Nanobody design against the transcriptional regulator YxaF

The target was YxaF, a helix-turn-helix transcriptional regulator from Gammaproteobacteria.

Target sequence: MTIDTRQSLINSAELMLRSRGYAAFSYADLEKIVGIKKASIHHYFPKKEDLGILIVETYIEQTIQDFEKIERDFPNAFGRLCAFASLFRSSMSEGMLPLCGALAAEMAVLPESMQELTRKYFEIQLSWIEKIIHLGVENGELAEGDANQQAFQLLSLMEGSSFVRWAMNKGTELDPKVIGKIVGVLS

Starting nanobody: QVQLVESGGGLVQAGGSLRLSCAASESISSFESMGWFRQAPGPEREFVATIRKILGFTYYRNSVKGRFTISRDNAKNTVYLQMNNMKPEDTAVYYCAASNKVLRDDADYWAYWGQGTQVTVSS

Structure prediction before any mutation:
């Protein structure tokens, strides 16, 4: 399998997972879209779970890289958290839920390995948001508060707003001032 | 030809600890998956732990979660299995494995295997 064919397979499977759910897509569907035989898919991904694992692992890797880029590009906590929120806009422009929101919605029927990765994904995001809040408090930018609860509120808002906007097919975006209120931006 | 050489096996009392090492003849950073399997008397090698190339994600057999830790050192071309709070049922020949596939627990698809190292847990 060539690198381009493998990447096309991963991309197509991710789109199906986000649009149809893990349970509903099959290697037969991938065969039709990518144009390779199911036997070739099974050679590289013996089980659907193996492909599912790689999709979630790759998404986590990208998220960590996005966090590193945000930290390089934005010097202040509020700017970093607004940049975090803007990552959810990219998924909406594709007309699909964010991957880990889609996985969370299907959590009960995911293989245990994918459930563990999904939990790890949310832990990574919550820990990163909490770190940014702590730095903002230390630097005098943010008011002292319960950083754990503030991180939970912010992530929950981003995931929840993605569901609502996607279901309603609306382009309404959250006002950045809401983010500032959650994390205690000082003026 | 990839060669994997396990070491660190031996006799340990129940509740004790042991660390296995697997030295590879080629760079371990090139494999998609590396792992540990074990075989007690019987026909099948049992999955123990897997470490993935991407971010070093780890996966464990449920019976060893919290007791065993797989890790790697790319500079030393070595994969480790730290085994804590060992039980008599952990007695087996332990095998290191590597693959260019995304794999977790299906022994049939792993491409490269070590010769094994005996671990015996006395009660």
């Amino acid at each position: 399998m060539t690198i381009d064919t493998r990447q096309s397979l991963i991309n197509s499977a991710e789109l199906m997972l986000r649009s149809r759910g893990y349970a509903a897509f099959s290697y037969a569907d991938l065969e039709k879209i990518v144009g390779i035989k199911k036997a070739s898919i099974h050679h590289y991904f013996p089980k659907k779970e193996d492909l599912g694992i790689l999709i979630v692992e790759t998404y986590i890797e990208q998220t960590i890289q996005d966090f590193e880029k945000i930290e390089r590009d934005f010097p202040n906590a509020f700017g970093r958290l607004c940049a975090f929120a803007s990552l959810f806009r990219s998924s909406m422009s594709e007309g699909m839920l964010p991957l880990c929101g889609a996985l969370a919605a299907e959590m009960a029927v995911l293989p245990e390995s994918m459930q563990e990765l999904t939990r790890k994904y949310f832990e990574i995001q919550l820990s990163w948001i909490e770190k940014i809040i702590h730095l903002g408090v230390e630097n005098g930018e943010l008011a002292e508060g319960d950083a754990n609860q503030q991180a939970f509120q912010l992530l929950s808002l981003m995931e929840g707003s993605s569901f609502v906007r996607w279901a309603m097919n609306k382009g309404t975006e959250l006002d950045p001032k809401v983010i500032g209120k959650i994390v205690g931006v000082l003026s | 030809q990839v060669q994997l050489v396990e070491s660190g096996g031996g006799l340990v009392q129940a509740g004790g600890s042991l660390r296995l090492s697997c030295a590879a003849s080629e760079s371990i950073s090139s494999f998609e998956s590396m792992g540990w399997f074990r075989q007690a008397p019987g026909p099948e090698r049992e999955f123990v732990a897997t470490i993935r190339k991407i971010l070093g994600f780890t996966y464990y057999r449920n019976s060893v979660k919290g007791r065993f830790t797989i890790s790697r050192d790319n500079a030393k071309n070595t994969v480790y299995l730290q085994m804590n709070n060992m039980k008599p049922e952990d007695t087996a020949v332990y095998y290191c494995a590597a693959s260019n596939k995304v794999l977790r627990d299906d022994a049939d698809y792993w491409a490269y295997w070590g010769q094994g190292t005996q671990v015996t847990v006395s009660s």

The site was mostly helical. Target residues Glu49, Asp50, Glu57, Glu61, Glu112 and Glu116 made it acidic, while Ile53, Leu54, Ile60, Ile64 and Leu117 offered nonpolar surface. It also took in the target's Arg6, His43 and a loop carrying Phe45, Pro46 and Lys47. The nanobody met it mainly through its CDR2 and CDR3 loops. Numbering runs sequentially along each chain and follows no antibody scheme.

Every structure and outcome here was computed, and none was measured. All replacements were in the binder, each variant being built on the best design so far and compared with it.

Variant 1. With R52L, I54V and L55N, the predicted bond with the target was far weaker than in the starting design. In CDR2, Arg52 had formed a salt bridge with target Glu57, while Ile54 and Leu55 had lain against the same helix around Glu61. No reliable pose emerged. Losing both charge and nonpolar bulk probably hurt, but the three effects could not be separated.

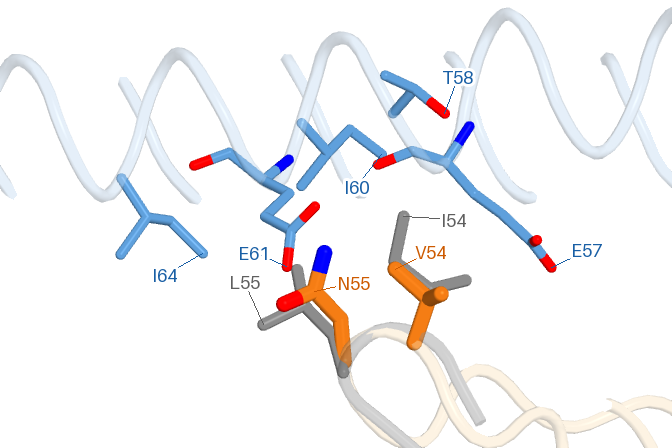
I54V and L55N laid onto the earlier pose near target Glu57, Ile60 and Glu61, with old side chains in gray, new ones in orange and target residues in blue. Throughout, dashed lines are the polar contacts of just the one model drawn; the text follows the consensus of the predictions, so the two can differ.

Variant 2. K101I yielded a binder predicted to grip the target far less firmly. Lys101, in CDR3, had rested against target His43, and the isoleucine version could not be placed with confidence. A long, flexible side chain with a polar tip may suit this spot better than a branched hydrocarbon, although that contact hardly explained so large a loss.

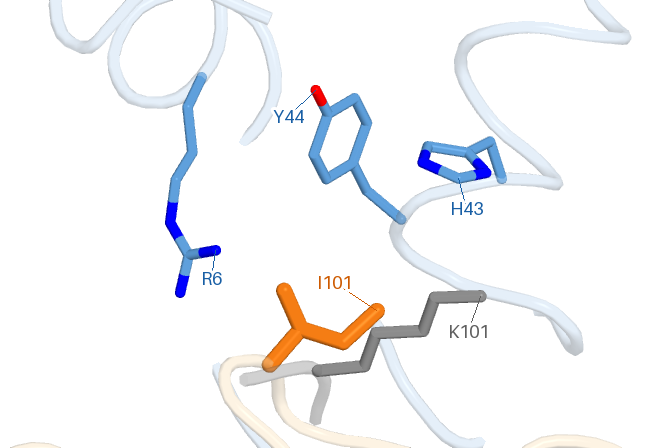
K101I laid onto the earlier pose, beside target Arg6, His43 and Tyr44.

Variant 3. In the D106S variant, the modelled interaction was about unchanged. Asp106 of CDR3 had made no consistent contact, whereas serine formed a hydrogen bond with target Lys47. The new bond brought no clear advantage, and the starting design was kept.

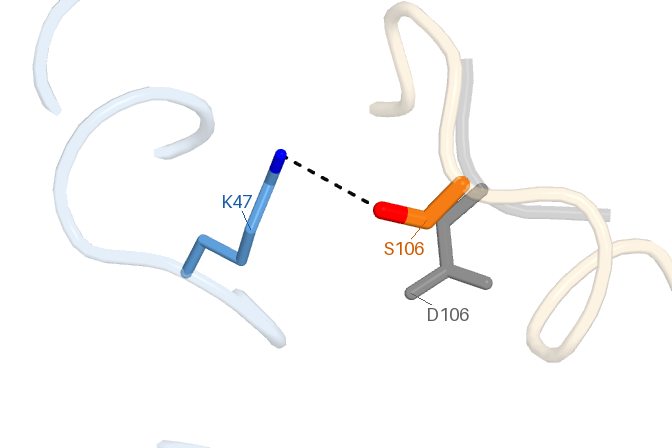
D106S beside target Lys47.

Variant 4. With Y59R, predicted binding weakened sharply. The CDR2 residue Tyr59 had packed against target Ile53, Ser113 and Leu117 and hydrogen-bonded to Glu57. Arginine gave no dependable pose despite the acidic residues nearby, suggesting that this largely nonpolar patch needed a ring more than a complementary charge.

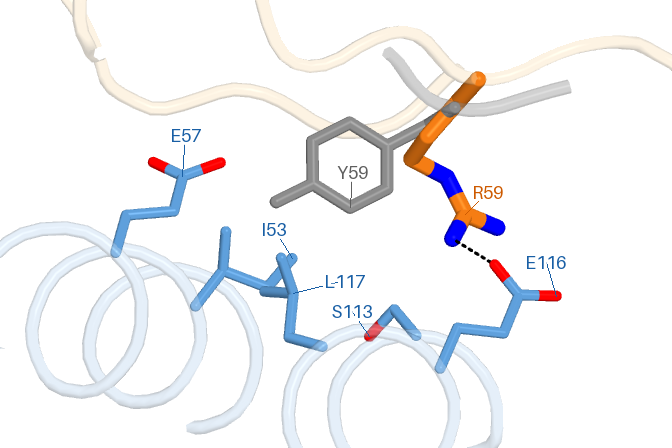
Y59R among target Ile53, Glu57, Ser113, Glu116 and Leu117.

Variant 5. The variant combining I54H, R104K and Y109F was predicted to bind far worse. Binder Ile54 had touched target Glu57, Thr58 and Glu61. In CDR3, Arg104 had paired with target Glu49 and touched Ser113, and Tyr109 had leaned on target Pro46. With no trustworthy pose, the loss could not be assigned to any one replacement.

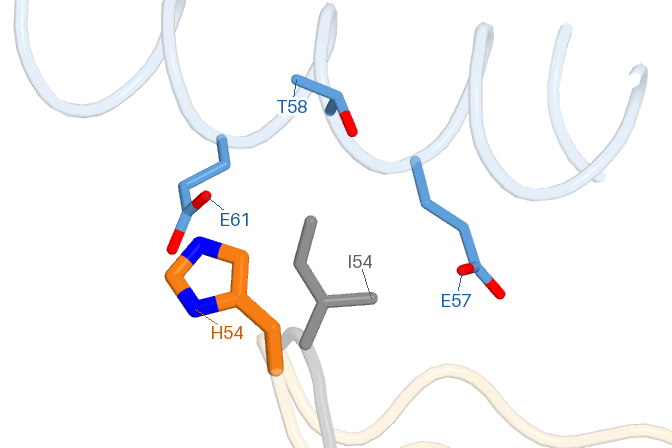
I54H laid onto the earlier pose, near target Glu57, Thr58 and Glu61.

Variant 6. In the D105S variant, the computed bond was about as strong as in the best design so far. The salt bridge from CDR3's Asp105 to target Lys47 disappeared, and serine made no lasting contact. The binder's neighbouring Asp106 took over the bridge, which plausibly compensated, while its Leu55 lost touch with target Ile60. The replacement was not retained.

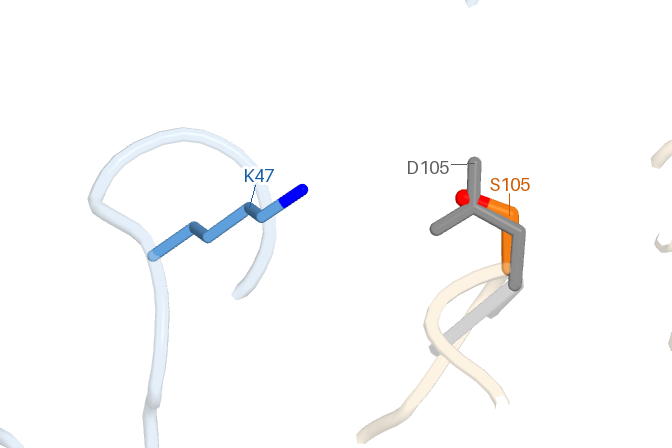
D105S near target Lys47.

Variant 7. I54R produced a binder expected to hold the target much less firmly. Arginine might have paired with target Glu57 or Glu61, yet the complex had no convincing pose. The compact isoleucine had probably fitted against the hydrocarbon stems of those glutamates in a way that a long, charged side chain could not.

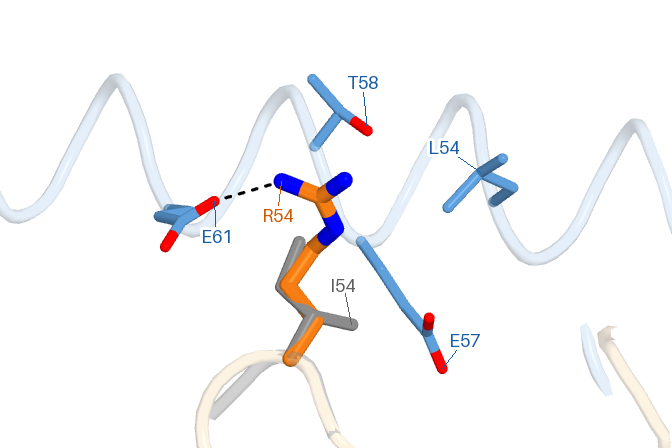
I54R beside target Leu54, Glu57, Thr58 and Glu61.

Variant 8. In the variant with I54F, Y59K and Y109K, the predicted interaction was greatly weakened. A bulky ring replaced the isoleucine near target Glu61, and lysines replaced the rings that had covered target Ile53, Leu117 and Pro46. The pose became uncertain. Y59K resembled the earlier Y59R, but any of the three could have contributed.

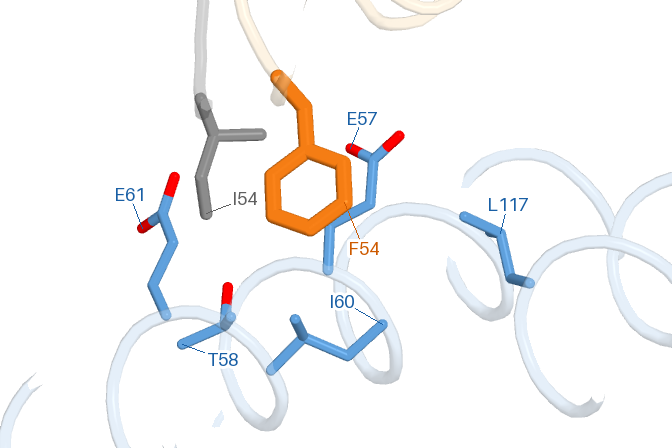
I54F with target Glu57, Thr58, Ile60, Glu61 and Leu117.

Variant 9. With Y59I, modelled binding fell steeply, and no reliable pose remained. Isoleucine was nonpolar but had neither the tyrosine's broad face for target Ile53 and Leu117 nor its hydroxyl for Glu57. Hydrophobicity alone was apparently not enough.

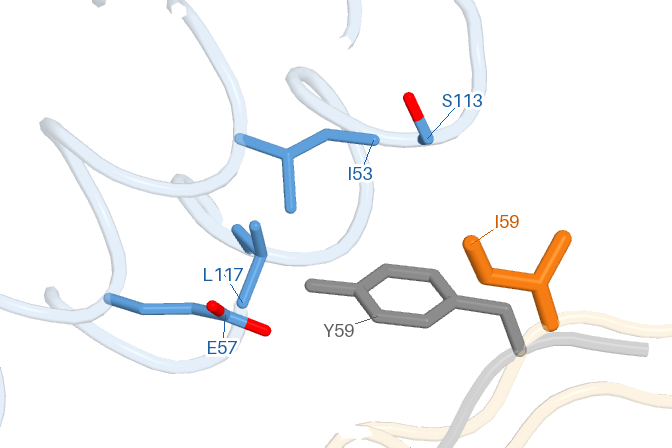
Y59I among target Ile53, Glu57, Ser113 and Leu117.

Variant 10. The predicted binding of F57D was judged far worse. The binder's Phe57, in CDR2, had spanned two target helices, touching Glu57 and Ile60 on one and Leu117 and Lys120 on the other. The aspartate variant could not be confidently positioned, probably because it gave up that packing and brought a negative charge near target Glu57.

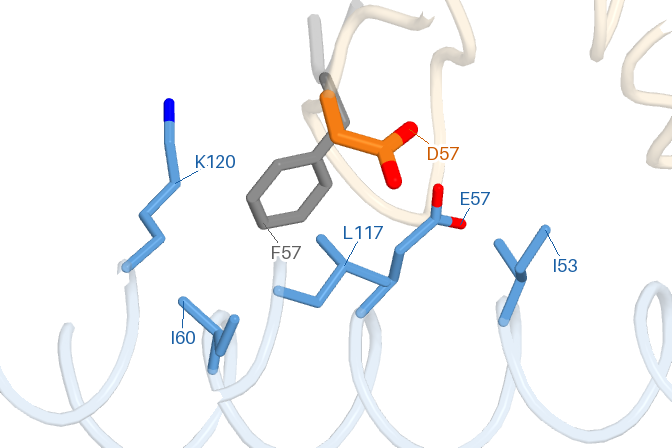
F57D laid onto the earlier pose, among target Ile53, Glu57, Ile60, Leu117 and Lys120.

Variant 11. With Y59V, V102Y and R104Y, the predicted bond was much weaker. Binder position 59 lost its ring, and position 104 lost the charge that had paired with target Glu49. A large tyrosine also replaced CDR3's Val102, which had nestled against target Phe45 and Leu54. Crowding was possible, but no credible pose emerged and no single cause could be isolated.

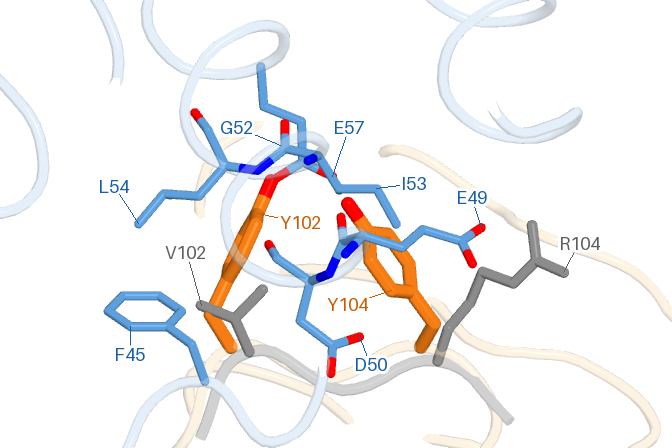
V102Y and R104Y laid onto the earlier pose, near target Phe45, Glu49, Asp50, Ile53 and Leu54.

Variant 12. L103F yielded a binder predicted to grip less firmly. Leu103 of CDR3 had packed against target Pro46, and phenylalanine left the pose in doubt. Aromatic rings often stack well on proline, but this one may have been too large for the space.

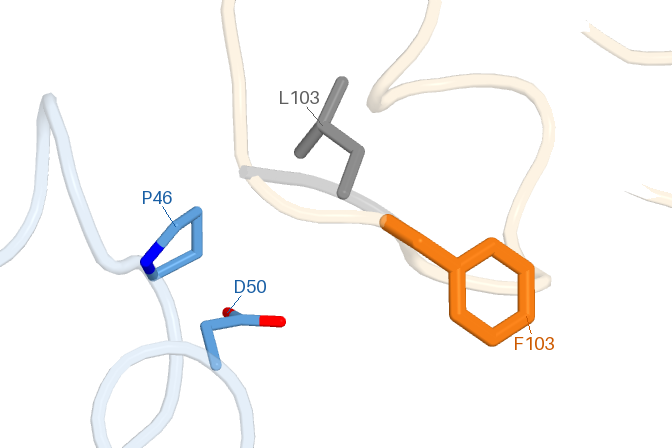
L103F beside target Pro46 and Asp50.

Variant 13. In the variant with Y59F, V102N and L103I, the predicted interaction was strengthened, and this became the best design so far. Binder Phe59 kept the packing on target Ile53, Ser113 and Leu117 without the hydrogen bond to Glu57. Binder Asn102 left target Phe45, stayed against Leu54 and gained a hydrogen bond to Arg6, while binder Ile103 still touched target Pro46. Two like-charge pairs also appeared, binder Arg104 near target Lys47 and binder Asp105 near target Asp50. The gain belonged to the three replacements together, though it showed that the hydroxyl at 59 was dispensable in this setting.

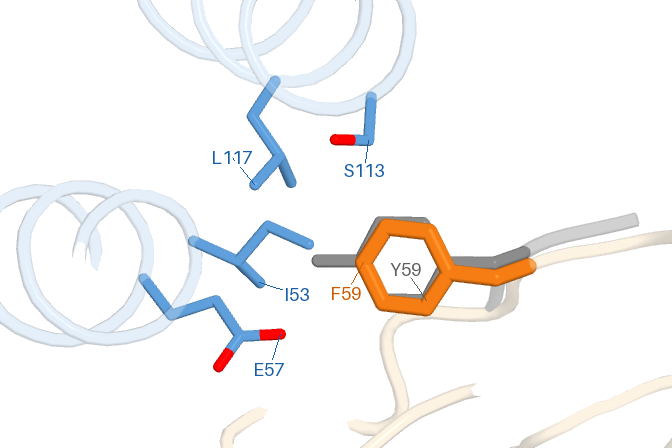
Y59F among target Ile53, Glu57, Ser113 and Leu117.

Variant 14. With I103V, predicted binding weakened. Valine still reached target Pro46, and binder Arg104 even gained a hydrogen bond to target Ser113, so the contacts did not explain the decline. Being one carbon smaller, valine may have filled the space less well. Ile103 stayed.

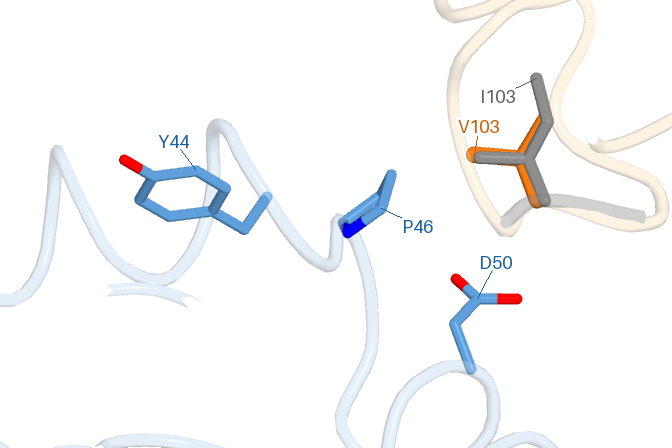
I103V near target Tyr44, Pro46 and Asp50.

Variant 15. D106S, now made on variant 13, was predicted to bind better and was carried forward. Asp106 had only grazed target Pro46, whereas serine settled against it. Binder Arg104 no longer sat close to target Lys47, and it hydrogen-bonded to Ser113 and, through its backbone, to Asp50. Framework Asn62 gained a hydrogen bond to target Glu112, while binder Ile54 lost target Thr58. A small, neutral residue perhaps let CDR3 seat better. Since the same replacement had made little difference in variant 3, its value seemed to depend on the surrounding residues.

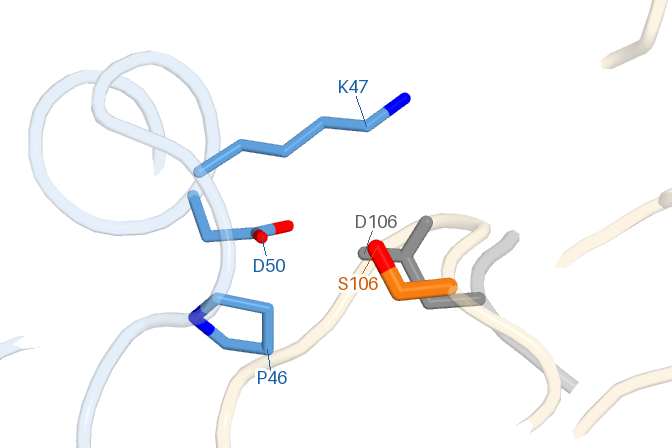
D106S near target Pro46, Lys47 and Asp50.

Variant 16. In the R104K variant, the predicted bond was far stronger, making it the best design so far. Like the arginine, lysine packed against target Ile53 and made the backbone hydrogen bond to Asp50. It traded the hydrogen bond with Ser113 for a salt bridge to target Glu49, a pairing arginine had made in the starting design but had since lost. The slimmer lysine probably reached the carboxylate more easily in this altered loop. Its presence in variant 5, alongside two other replacements, had revealed no such benefit.

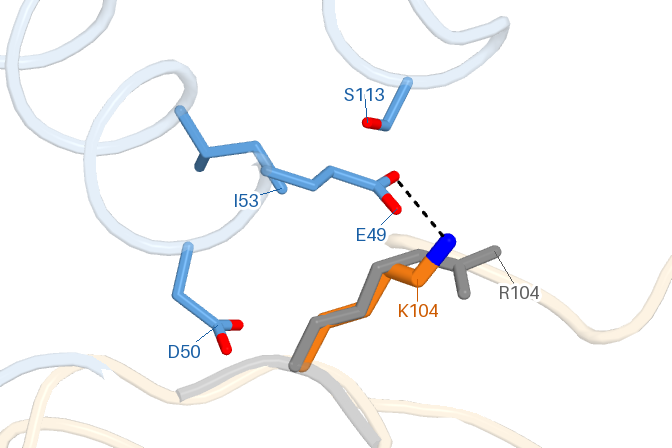
R104K among target Glu49, Asp50, Ile53 and Ser113.

Variant 17. F59D gave a binder expected to grip far less firmly, with no dependable pose. It removed the ring from target Ile53, Ser113 and Leu117 and probably put a carboxylate between target Glu57 and Glu116. Lost packing and charge repulsion were both likely causes.

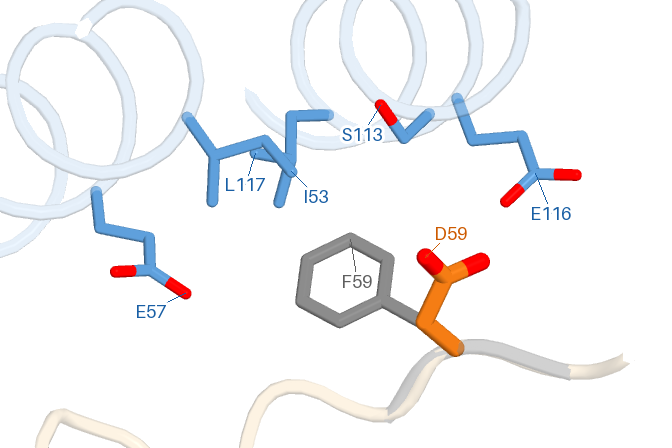
F59D laid onto the earlier pose, among target Ile53, Glu57, Ser113, Glu116 and Leu117.

Variant 18. In the F57Y variant, the modelled interaction was greatly weakened. The binder's tyrosine kept target Leu117 and Lys120 but lost Glu57 and Ile60. Other packing went too: binder Leu55 from target Ile64, Phe59 from target Leu117, and Ile103 from target Pro46. The added hydroxyl apparently could not be accommodated without shifting the ring and loosening the wider interface.

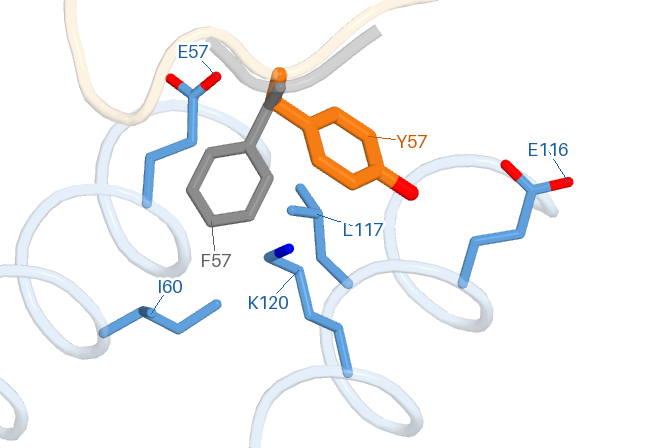
F57Y among target Glu57, Ile60, Glu116, Leu117 and Lys120.

The best design overall was variant 16, carrying Y59F, V102N, L103I, R104K and D106S. It had a confidently modelled interface and was predicted to bind far better than the starting nanobody.

Final nanobody: QVQLVESGGGLVQAGGSLRLSCAASESISSFESMGWFRQAPGPEREFVATIRKILGFTFYRNSVKGRFTISRDNAKNTVYLQMNNMKPEDTAVYYCAASNKNIKDSADYWAYWGQGTQVTVSS

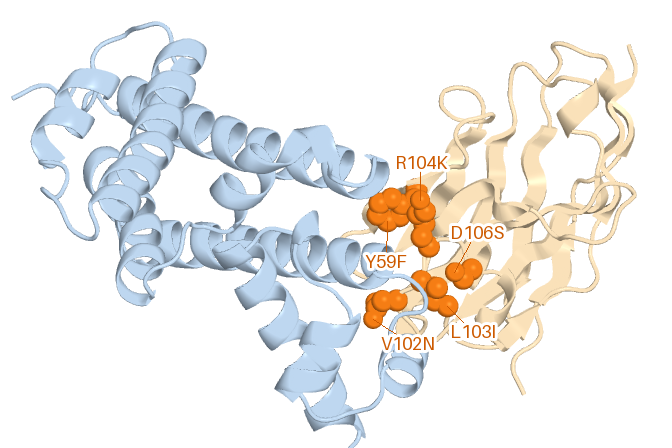
The final complex, with the target in pale blue, the binder in pale orange and side chains that differ from the start as orange spheres.

On the target's helices, the predictions favored aromatic packing from CDR2. Binder position 57 did best with phenylalanine, spanning target Ile60 and Leu117, and tolerated neither tyrosine nor aspartate. Position 59 accepted tyrosine or phenylalanine over target Ile53 and Leu117, but not the charged or aliphatic residues tried. Binder Ile54 and Leu55 extended the packing around target Glu61, and every variant that changed Ile54 fared badly, though only arginine was tested alone.

In CDR3, the predictions favored keeping Lys101 beside target His43 and placing isoleucine or leucine at 103 against target Pro46, avoiding the larger phenylalanine and smaller valine. They supported Asn102, reaching target Arg6, only as part of a combination. In that setting they preferred serine at 106 and, most strongly, lysine at 104 facing target Glu49.

The preferred design also kept salt bridges from binder Arg52 to target Glu57, framework Lys65 to target Glu112 and Glu116, and binder Asp105 to target Lys47, the last of which had been replaceable when Asp106 stood in. Overall, the predictions favored positive charges that could reach a specific carboxylate, and disfavored trading the nonpolar packing at binder positions 54, 57 and 59 for charge of either sign.